The target was an EF hand repeat-containing protein from Pseudanabaena, possibly a single domain of it. The site spanned helices and loops, combining hydrophobic side chains, many of them leucines, with several acidic ones.

Here is the target: MGLESADKGVLMAEFKELDKDGSGYLSRDELKYALTRLYENIDLKLTDADIQSLLNQADKNKDGKIQIEEFMTLI

And here is the starting binder, a 117-residue nanobody: QVQLVESGGGLVQAGDSLRLSCAASGRTSSILKMGWFRQAPGKERERVASILWTGGSTDYADSVKGRFTISRDNAKRTLYLQMNTLKPEDTAVYYCAAARYTATLYWGQGTQVTVSS

Predicted starting complex, target first:
Amino acid sequence: MGLESADKGVLMAEFKELDKDGSGYLSRDELKYALTRLYENIDLKLTDADIQSLLNQADKNKDGKIQIEEFMTLI
Amino acid sequence: QVQLVESGGGLVQAGDSLRLSCAASGRTSSILKMGWFRQAPGKERERVASILWTGGSTDYADSVKGRFTISRDNAKRTLYLQMNTLKPEDTAVYYCAAARYTATLYWGQGTQVTVSS
């Protein structure tokens, strides 16, 4: 049962698609877009406050760049 | 998969308090957000309160603000809803819901809350 690992793989692929230059980083706007899109059609929606909290947790050094692999460790 | 089991419902009088619990088990490490929904007979299910599992951001329906408090215990993987100053219109089946980072949504079986006047 590798479903949790497969779920993370799907999410990783979506983030890598947004990482157009292959840097391994997302901007805060890119992560916000991805999270908003993922949750737009489910009843348990992410609020603006939720998204800001997640961005702040993911942007640990406050440089506006979220390292994709570091964000994946939060989950 | 994730399993959610609600408890703490019952029959109370208007003005009373109840505390609902939702125990999460299974593959809970990727839960991003949890919440409580309710459905009264003949009505559509509505959001009551939600909490971002990391960071603790909370959100409430207008009808319960100031009366209900959502909280969590990460070590026990348990979500709570403290319901104070209950009213007959709070009568409903209350459901726990959890969303993973992939936006997969899981529901519990529900627990009945009945508030008599």
């Amino acid at each position: 049962m590798g479903l949790e690992s497969a779920d993370k793989g799907v999410l990783m692929a979506e983030f890598k698609e947004l990482d157009k230059d292959g840097s391994g980083y997302l901007s805060r706007d890119e992560l916000k877009y991805a999270l908003t899109r993922l949750y737009e059609n489910i009843d348990l929606k992410l609020t603006d406050a939720d998204i800001q909290s997640l961005l702040n947790q993911a942007d640990k050094n406050k440089d506006g760049k979220i390292q994709i692999e570091e964000f994946m460790t939060l989950i | 998969q994730v399993q959610l089991v609600e408890s703490g419902g019952g029959l109370v009088q208007a003005g009373d308090s109840l505390r609902l619990s939702c125990a999460a088990s299974g593959r809970t490490s990727s839960i991003l957000k949890m919440g409580w929904f309710r459905q009264a007979p003949g009505k559509e299910r509505e959001r009551v309160a939600s909490i971002l599992w990391t960071g603790g951001s909370t959100d409430y329906a207008d009808s319960v603000k100031g009366r209900f408090t959502i909280s969590r215990d990460n070590a026990k993987r348990t979500l709570y809803l403290q319901m104070n100053t209950l009213k007959p219109e709070d009568t409903a089946v209350y459901y726990c819901a959890a969303a993973r980072y992939t936006a997969t949504l899981y529901w519990g079986q529900g627990t009945q809350v009945t508030v008599s006047s």

Residues are numbered sequentially along each chain, with no antibody numbering scheme. Every structure and every change in binding described here was computed, and none was measured at the bench.

At the outset, the binder's CDR1 reached from target E4 across to L44 and D50. CDR2 sat by target D50, L54 and Q57, and CDR3 lay against target D7, L11, Y39 and I75. Each trial applied one or more swaps to the best design so far and was judged against it.

We begin in CDR1 with L32F, for which predicted affinity fell. The leucine had rested against target Y39, L46 and L54. Phenylalanine kept those partners and added L35 and I75, while binder A99 lost touch with target Y39. Perhaps the ring crowded its surroundings; touching more of the target need not mean fitting it better.

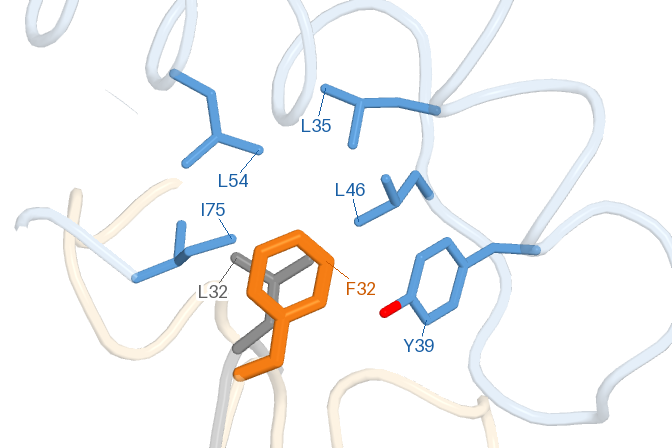
L32F near target L35, Y39, L46, L54 and I75, with the old side chain gray, the new one orange and target residues blue. Here and below, any dashes link polar atoms that lie close in one sampled model; the text counts only contacts that most of the models share.

The second trial, S29D+L32Y+T54F+T102F, brought a large predicted loss. Binder S29 and T54 had hydrogen-bonded to target E4 and Q57, respectively, but the variant could not be placed reliably, so its contacts were unknown. Charge repulsion near target E4 and the bulk of the new rings were both plausible causes.

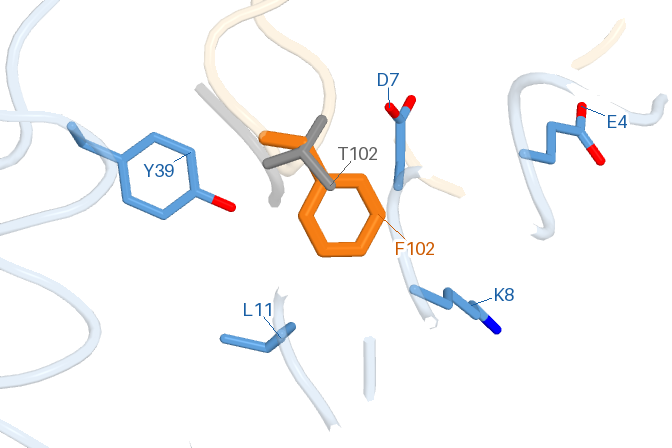
T102F with target E4, D7, K8, L11 and Y39.

With L32A+S57T+R100L+Y101W, predicted affinity rose. Tryptophan kept the tyrosine's contacts with target L11 and I75 and extended to L3 and L54, while the small binder A32 largely withdrew from the surface. Binder T57 retained the hydrogen bond to target D50 and met A49. The salt bridge to target D7 passed from binder position 100 to R27. Shrinking residue 32 may have made room for the tryptophan, though no swap was isolated. All four were carried forward.

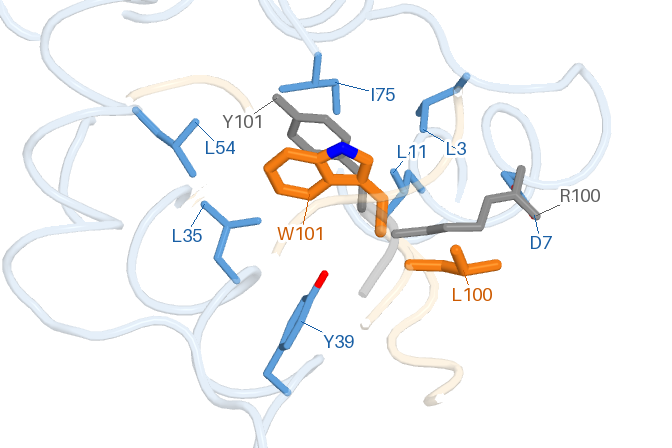
Y101W and R100L among target L3, D7, L11, Y39, L54 and I75.

Next came K33T+G35S, and predicted affinity fell sharply. Binder K33 had lain along target L44, hydrogen-bonded to the backbone of K45 and formed a salt bridge with D50; binder G35 had only grazed target L44. No dependable complex emerged. Short, uncharged threonine probably could not do the lysine's work, although the serine may have contributed.

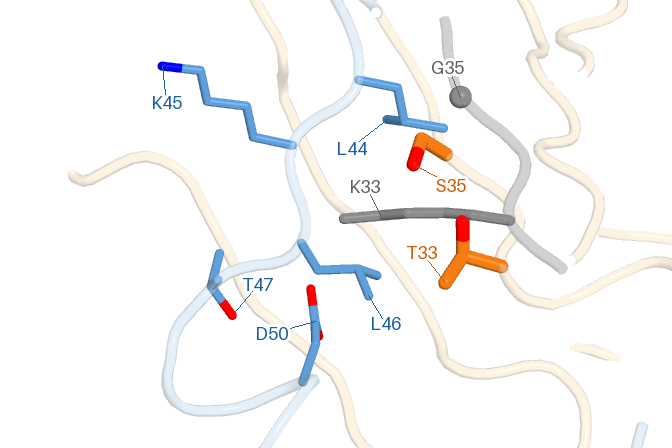
K33T and G35S beside target L44, K45, L46, T47 and D50.

T57G+W101Y gave a predicted loss. Glycine gave up the contact with target A49 and the hydrogen bond to D50. Tyrosine still touched target L54 and I75, but no longer L3 or L11, and the binder's CDR1 lost polar links to target E4 and D7. Either smaller side chain could have been responsible.

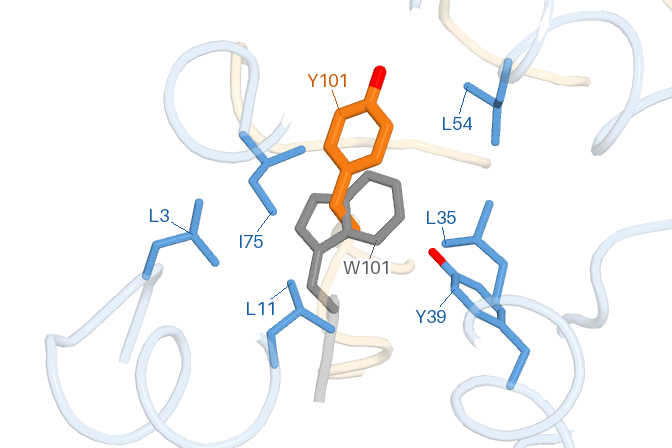
W101Y among target L3, L11, L35, Y39, L54 and I75.

The sixth trial was K33Y alone, and the predicted loss was large. Again the binder found no trustworthy placement. This time the lysine's replacement was the only change, which suggested that a flexible chain with a positive tip suited the space between target L44 and D50 in a way that a neutral ring did not.

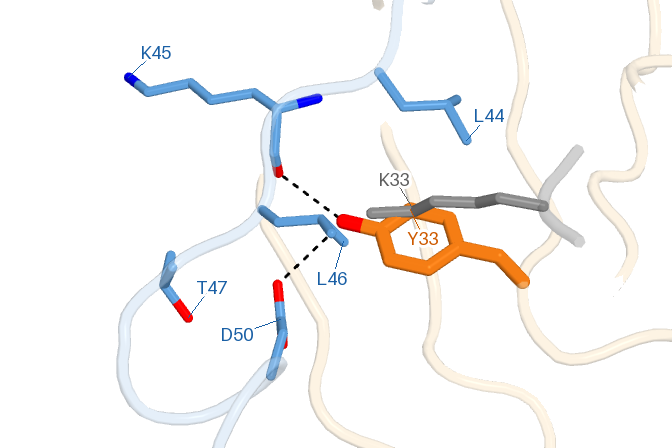
K33Y beside target L44, K45, L46, T47 and D50.

What about L100R, restoring the original arginine? Predicted affinity was essentially unchanged. The residue's backbone still hydrogen-bonded to target Y39, and its side chain gained a salt bridge to D7. But binder R27 lost its own bridge to that aspartate, so one arginine seemed simply to stand in for another. The best design so far kept its leucine.

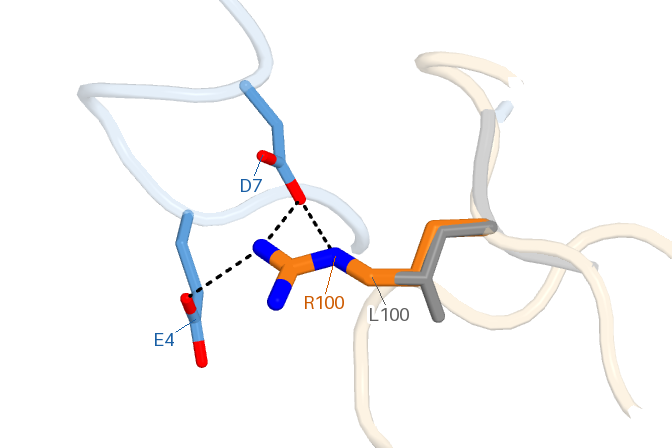
L100R with target E4 and D7.

For L100I+A103L, predicted affinity fell. Isoleucine lost the backbone hydrogen bond to target Y39, while binder L103 merely touched the same target residues as the alanine had, L38 and Y39. Binder S30 also lost its hydrogen bond to target D7. Isoleucine branches close to the backbone and may have disturbed the loop, but the two swaps were not separated.

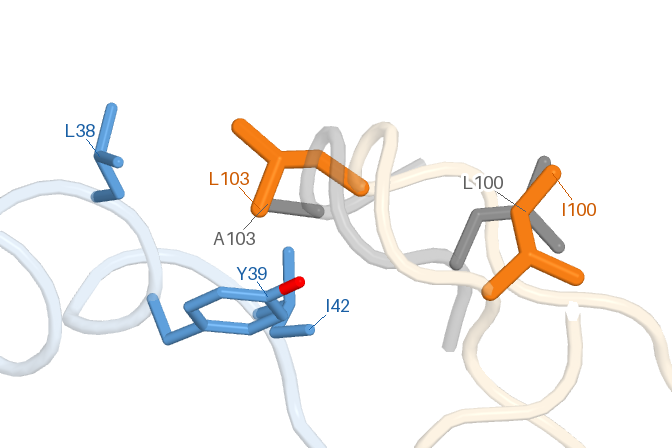
A103L and L100I near target L38, Y39 and I42.

The ninth trial, R27N+S29V+D59H+A99I, ended in a predicted loss. Isoleucine extended the alanine's contact with target L44 to Y39 and I42. The other swapped positions, however, all let go: binder residue 27 of target E4 and D7, residue 29 of target G2 and E4, and residue 59 of target T47. Those largely polar losses may have outweighed the added packing.

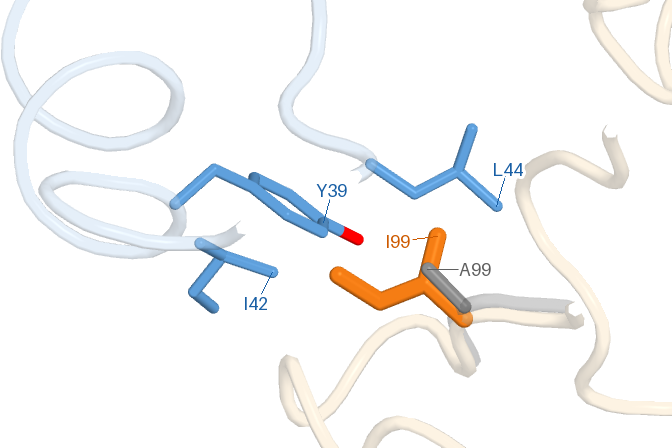
A99I with target Y39, I42 and L44.

Predicted affinity fell steeply with S29D+W101Y+T102Y+A103P. The modelled arrangement was too uncertain to read contacts from. The swaps put an acid where binder S29 had bonded to target E4, shrank the ring at 101, added bulk where binder T102 had met target D7 and V10, and put a rigid proline into CDR3. Any of these might have mattered.

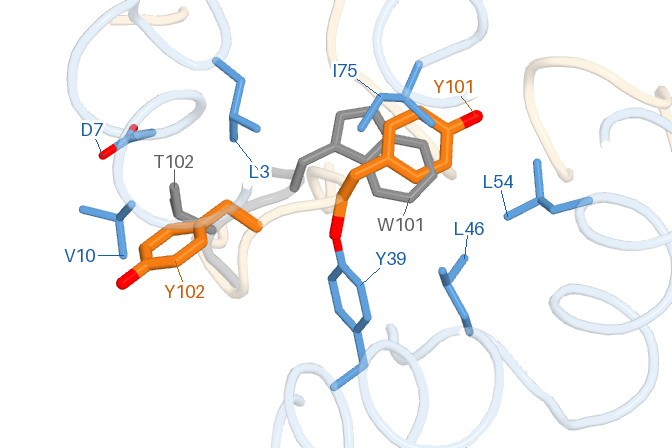
W101Y and T102Y among target L3, D7, V10, Y39, L54 and I75.

Then came T102S, the removal of a methyl group, and it produced a predicted gain. Serine touched target D7 and V10, just as threonine had. Elsewhere, binder S30 settled against target D7 and binder K33 against target L46, while some contacts with the target's N-terminus disappeared. These changes offered no clear explanation for the gain. The serine was kept.

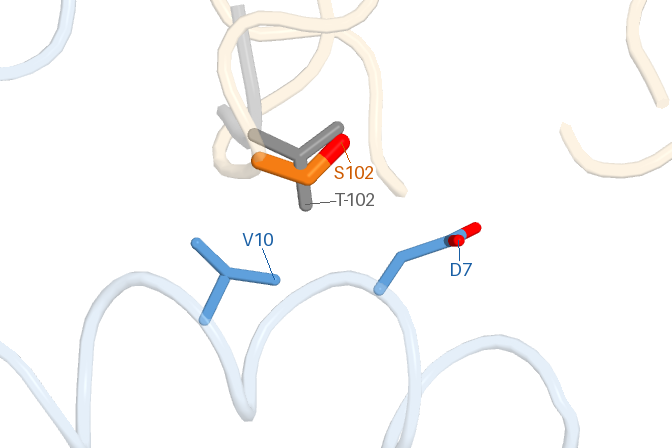
T102S beside target D7 and V10.

On that background, S30T+A97P+S102G+L105Y led to a predicted loss. Binder T30 preserved the hydrogen bond to target D7, and binder P97 made firmer contact with target L44. But glycine only brushed target D7 and V10, and tyrosine kept target I42 while losing L44. Thinner packing at binder positions 102 and 105 was one possible cause, and altered loop flexibility another.

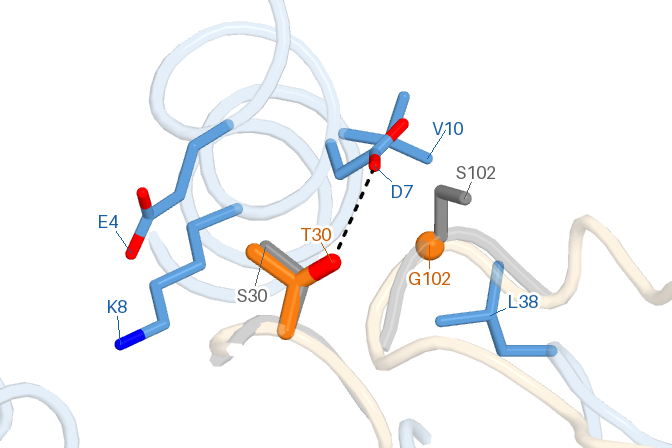
S102G and S30T near target E4, D7, K8, V10 and L38.

In the thirteenth trial, A99L+L100R, predicted affinity rose. Leucine spread across target Y39, I42 and L44, where alanine had reached only L44. Arginine formed a salt bridge with target D7. The backbone hydrogen bond to target Y39 moved from binder residue 100 to W101, which now also pressed against target Y39 and L46. Since L100R alone had been neutral, the leucine was the likelier contributor, though that test preceded T102S. Both swaps joined the best design so far.

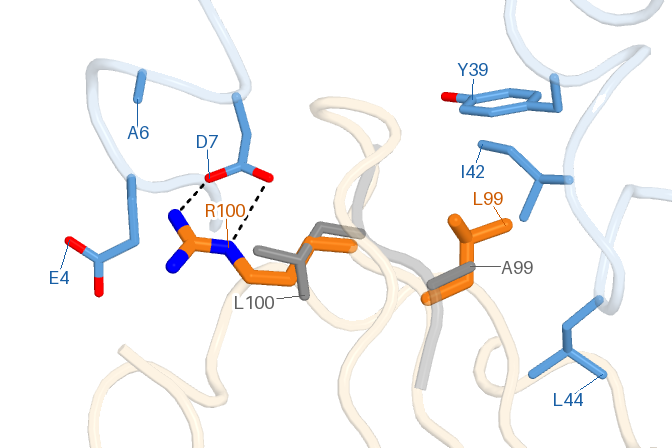
A99L and L100R with target E4, D7, Y39, I42 and L44.

The single swap W101L caused a large predicted loss. Tryptophan had nestled among target L3, L11, Y39, L46 and I75. Leucine instead met target L54, L74 and I75, keeping the backbone hydrogen bond to Y39 but not the one to D7. The whole binder shifted, and its S30 and T57 lost their hydrogen bonds to target D7 and D50. Being hydrophobic was apparently not enough here; the broad ring seemed to hold the binder in register.

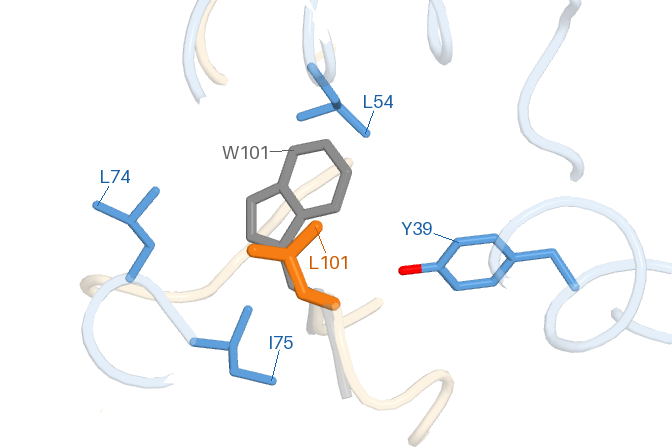
W101L, with the old binder laid onto the new pose, near target Y39, L54, L74 and I75.

With T57S+R100E+W101Y+A103G, predicted affinity fell a long way. Serine maintained the hydrogen bond to target D50, but glutamate forfeited the salt bridge to D7. Tyrosine touched target L11, L38 and I75 without the tryptophan's backbone hydrogen bonds, and glycine lost the contact with target Y39. The damage probably lay in CDR3, though it could not be assigned to one swap.

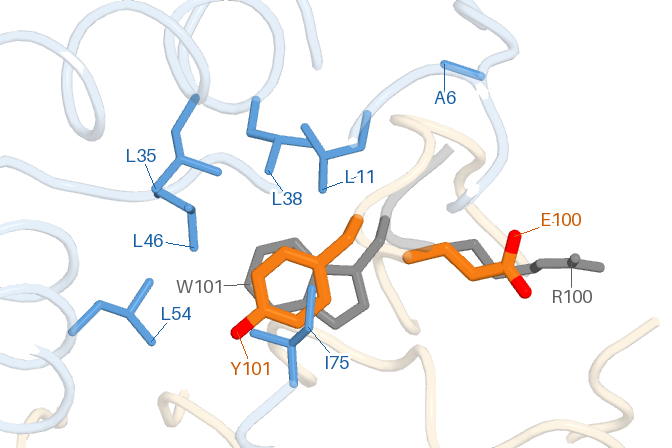
W101Y and R100E among target A6, L11, L38, L46 and I75.

S29V+L105R resulted in a predicted loss. Valine, having no hydroxyl, lost the hydrogen bond to target E4. Arginine exchanged the leucine's packing against target I42 and L44 for a salt bridge with D43, and binder T57 lost its hydrogen bond to target D50. Surface salt bridges compete with water, so this one may not have repaid what was given up.

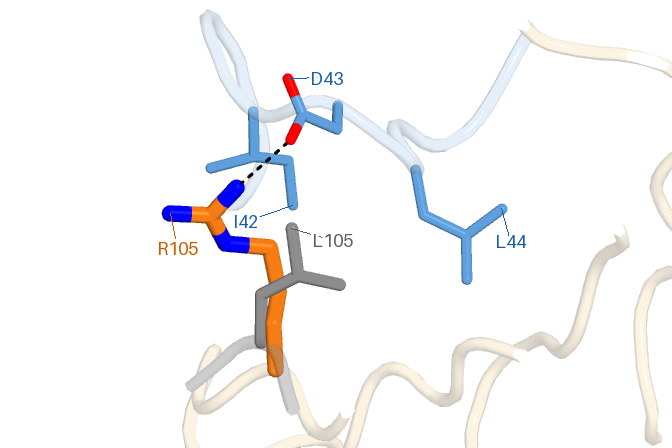
L105R beside target I42, D43 and L44.

The best design overall was therefore the one from the thirteenth trial, a large predicted gain over the start, with a confidently modelled interface. It carried L32A+S57T+A99L+Y101W+T102S, position 100 having returned to arginine.

Here is its sequence: QVQLVESGGGLVQAGDSLRLSCAASGRTSSIAKMGWFRQAPGKERERVASILWTGGTTDYADSVKGRFTISRDNAKRTLYLQMNTLKPEDTAVYYCAALRWSATLYWGQGTQVTVSS

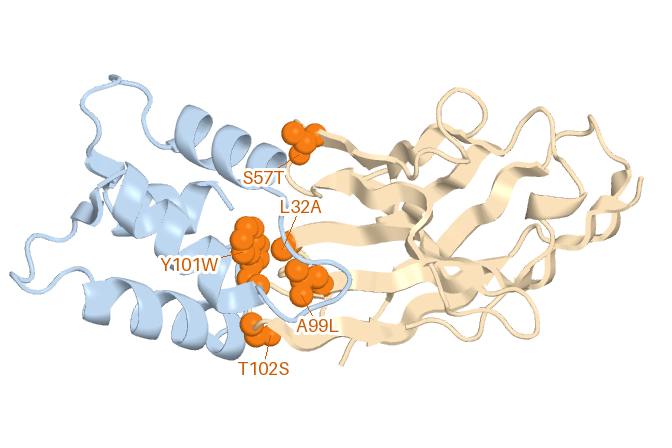
The whole final complex, with the target pale blue, the binder pale orange and side chains that differ from the start as orange spheres.

So what did this target want from a binder? Most clearly, the predictions favored tryptophan at binder position 101, spanning target L3, L11, Y39, L46 and I75, and lysine at binder position 33, lying along target L44 and pairing with D50. Around these, they favored serine over threonine at 102 and, on evidence from combined swaps, a small residue at 32 and leucines at 99 and 105 to cover target I42 and L44. The preferred design met target E4, D7 and D50 with small hydroxyl side chains at binder positions 29, 30 and 57. Binder R100 paired with target D7, although leucine did about as well when the two were compared directly.

The things to avoid, according to the predictions, were replacing binder K33, shrinking W101 and putting an aromatic ring at 32. More tentatively, they disfavored acids facing target E4 and D7, glycine or proline in CDR3, and trading established hydrogen bonds or hydrophobic packing for new contacts elsewhere.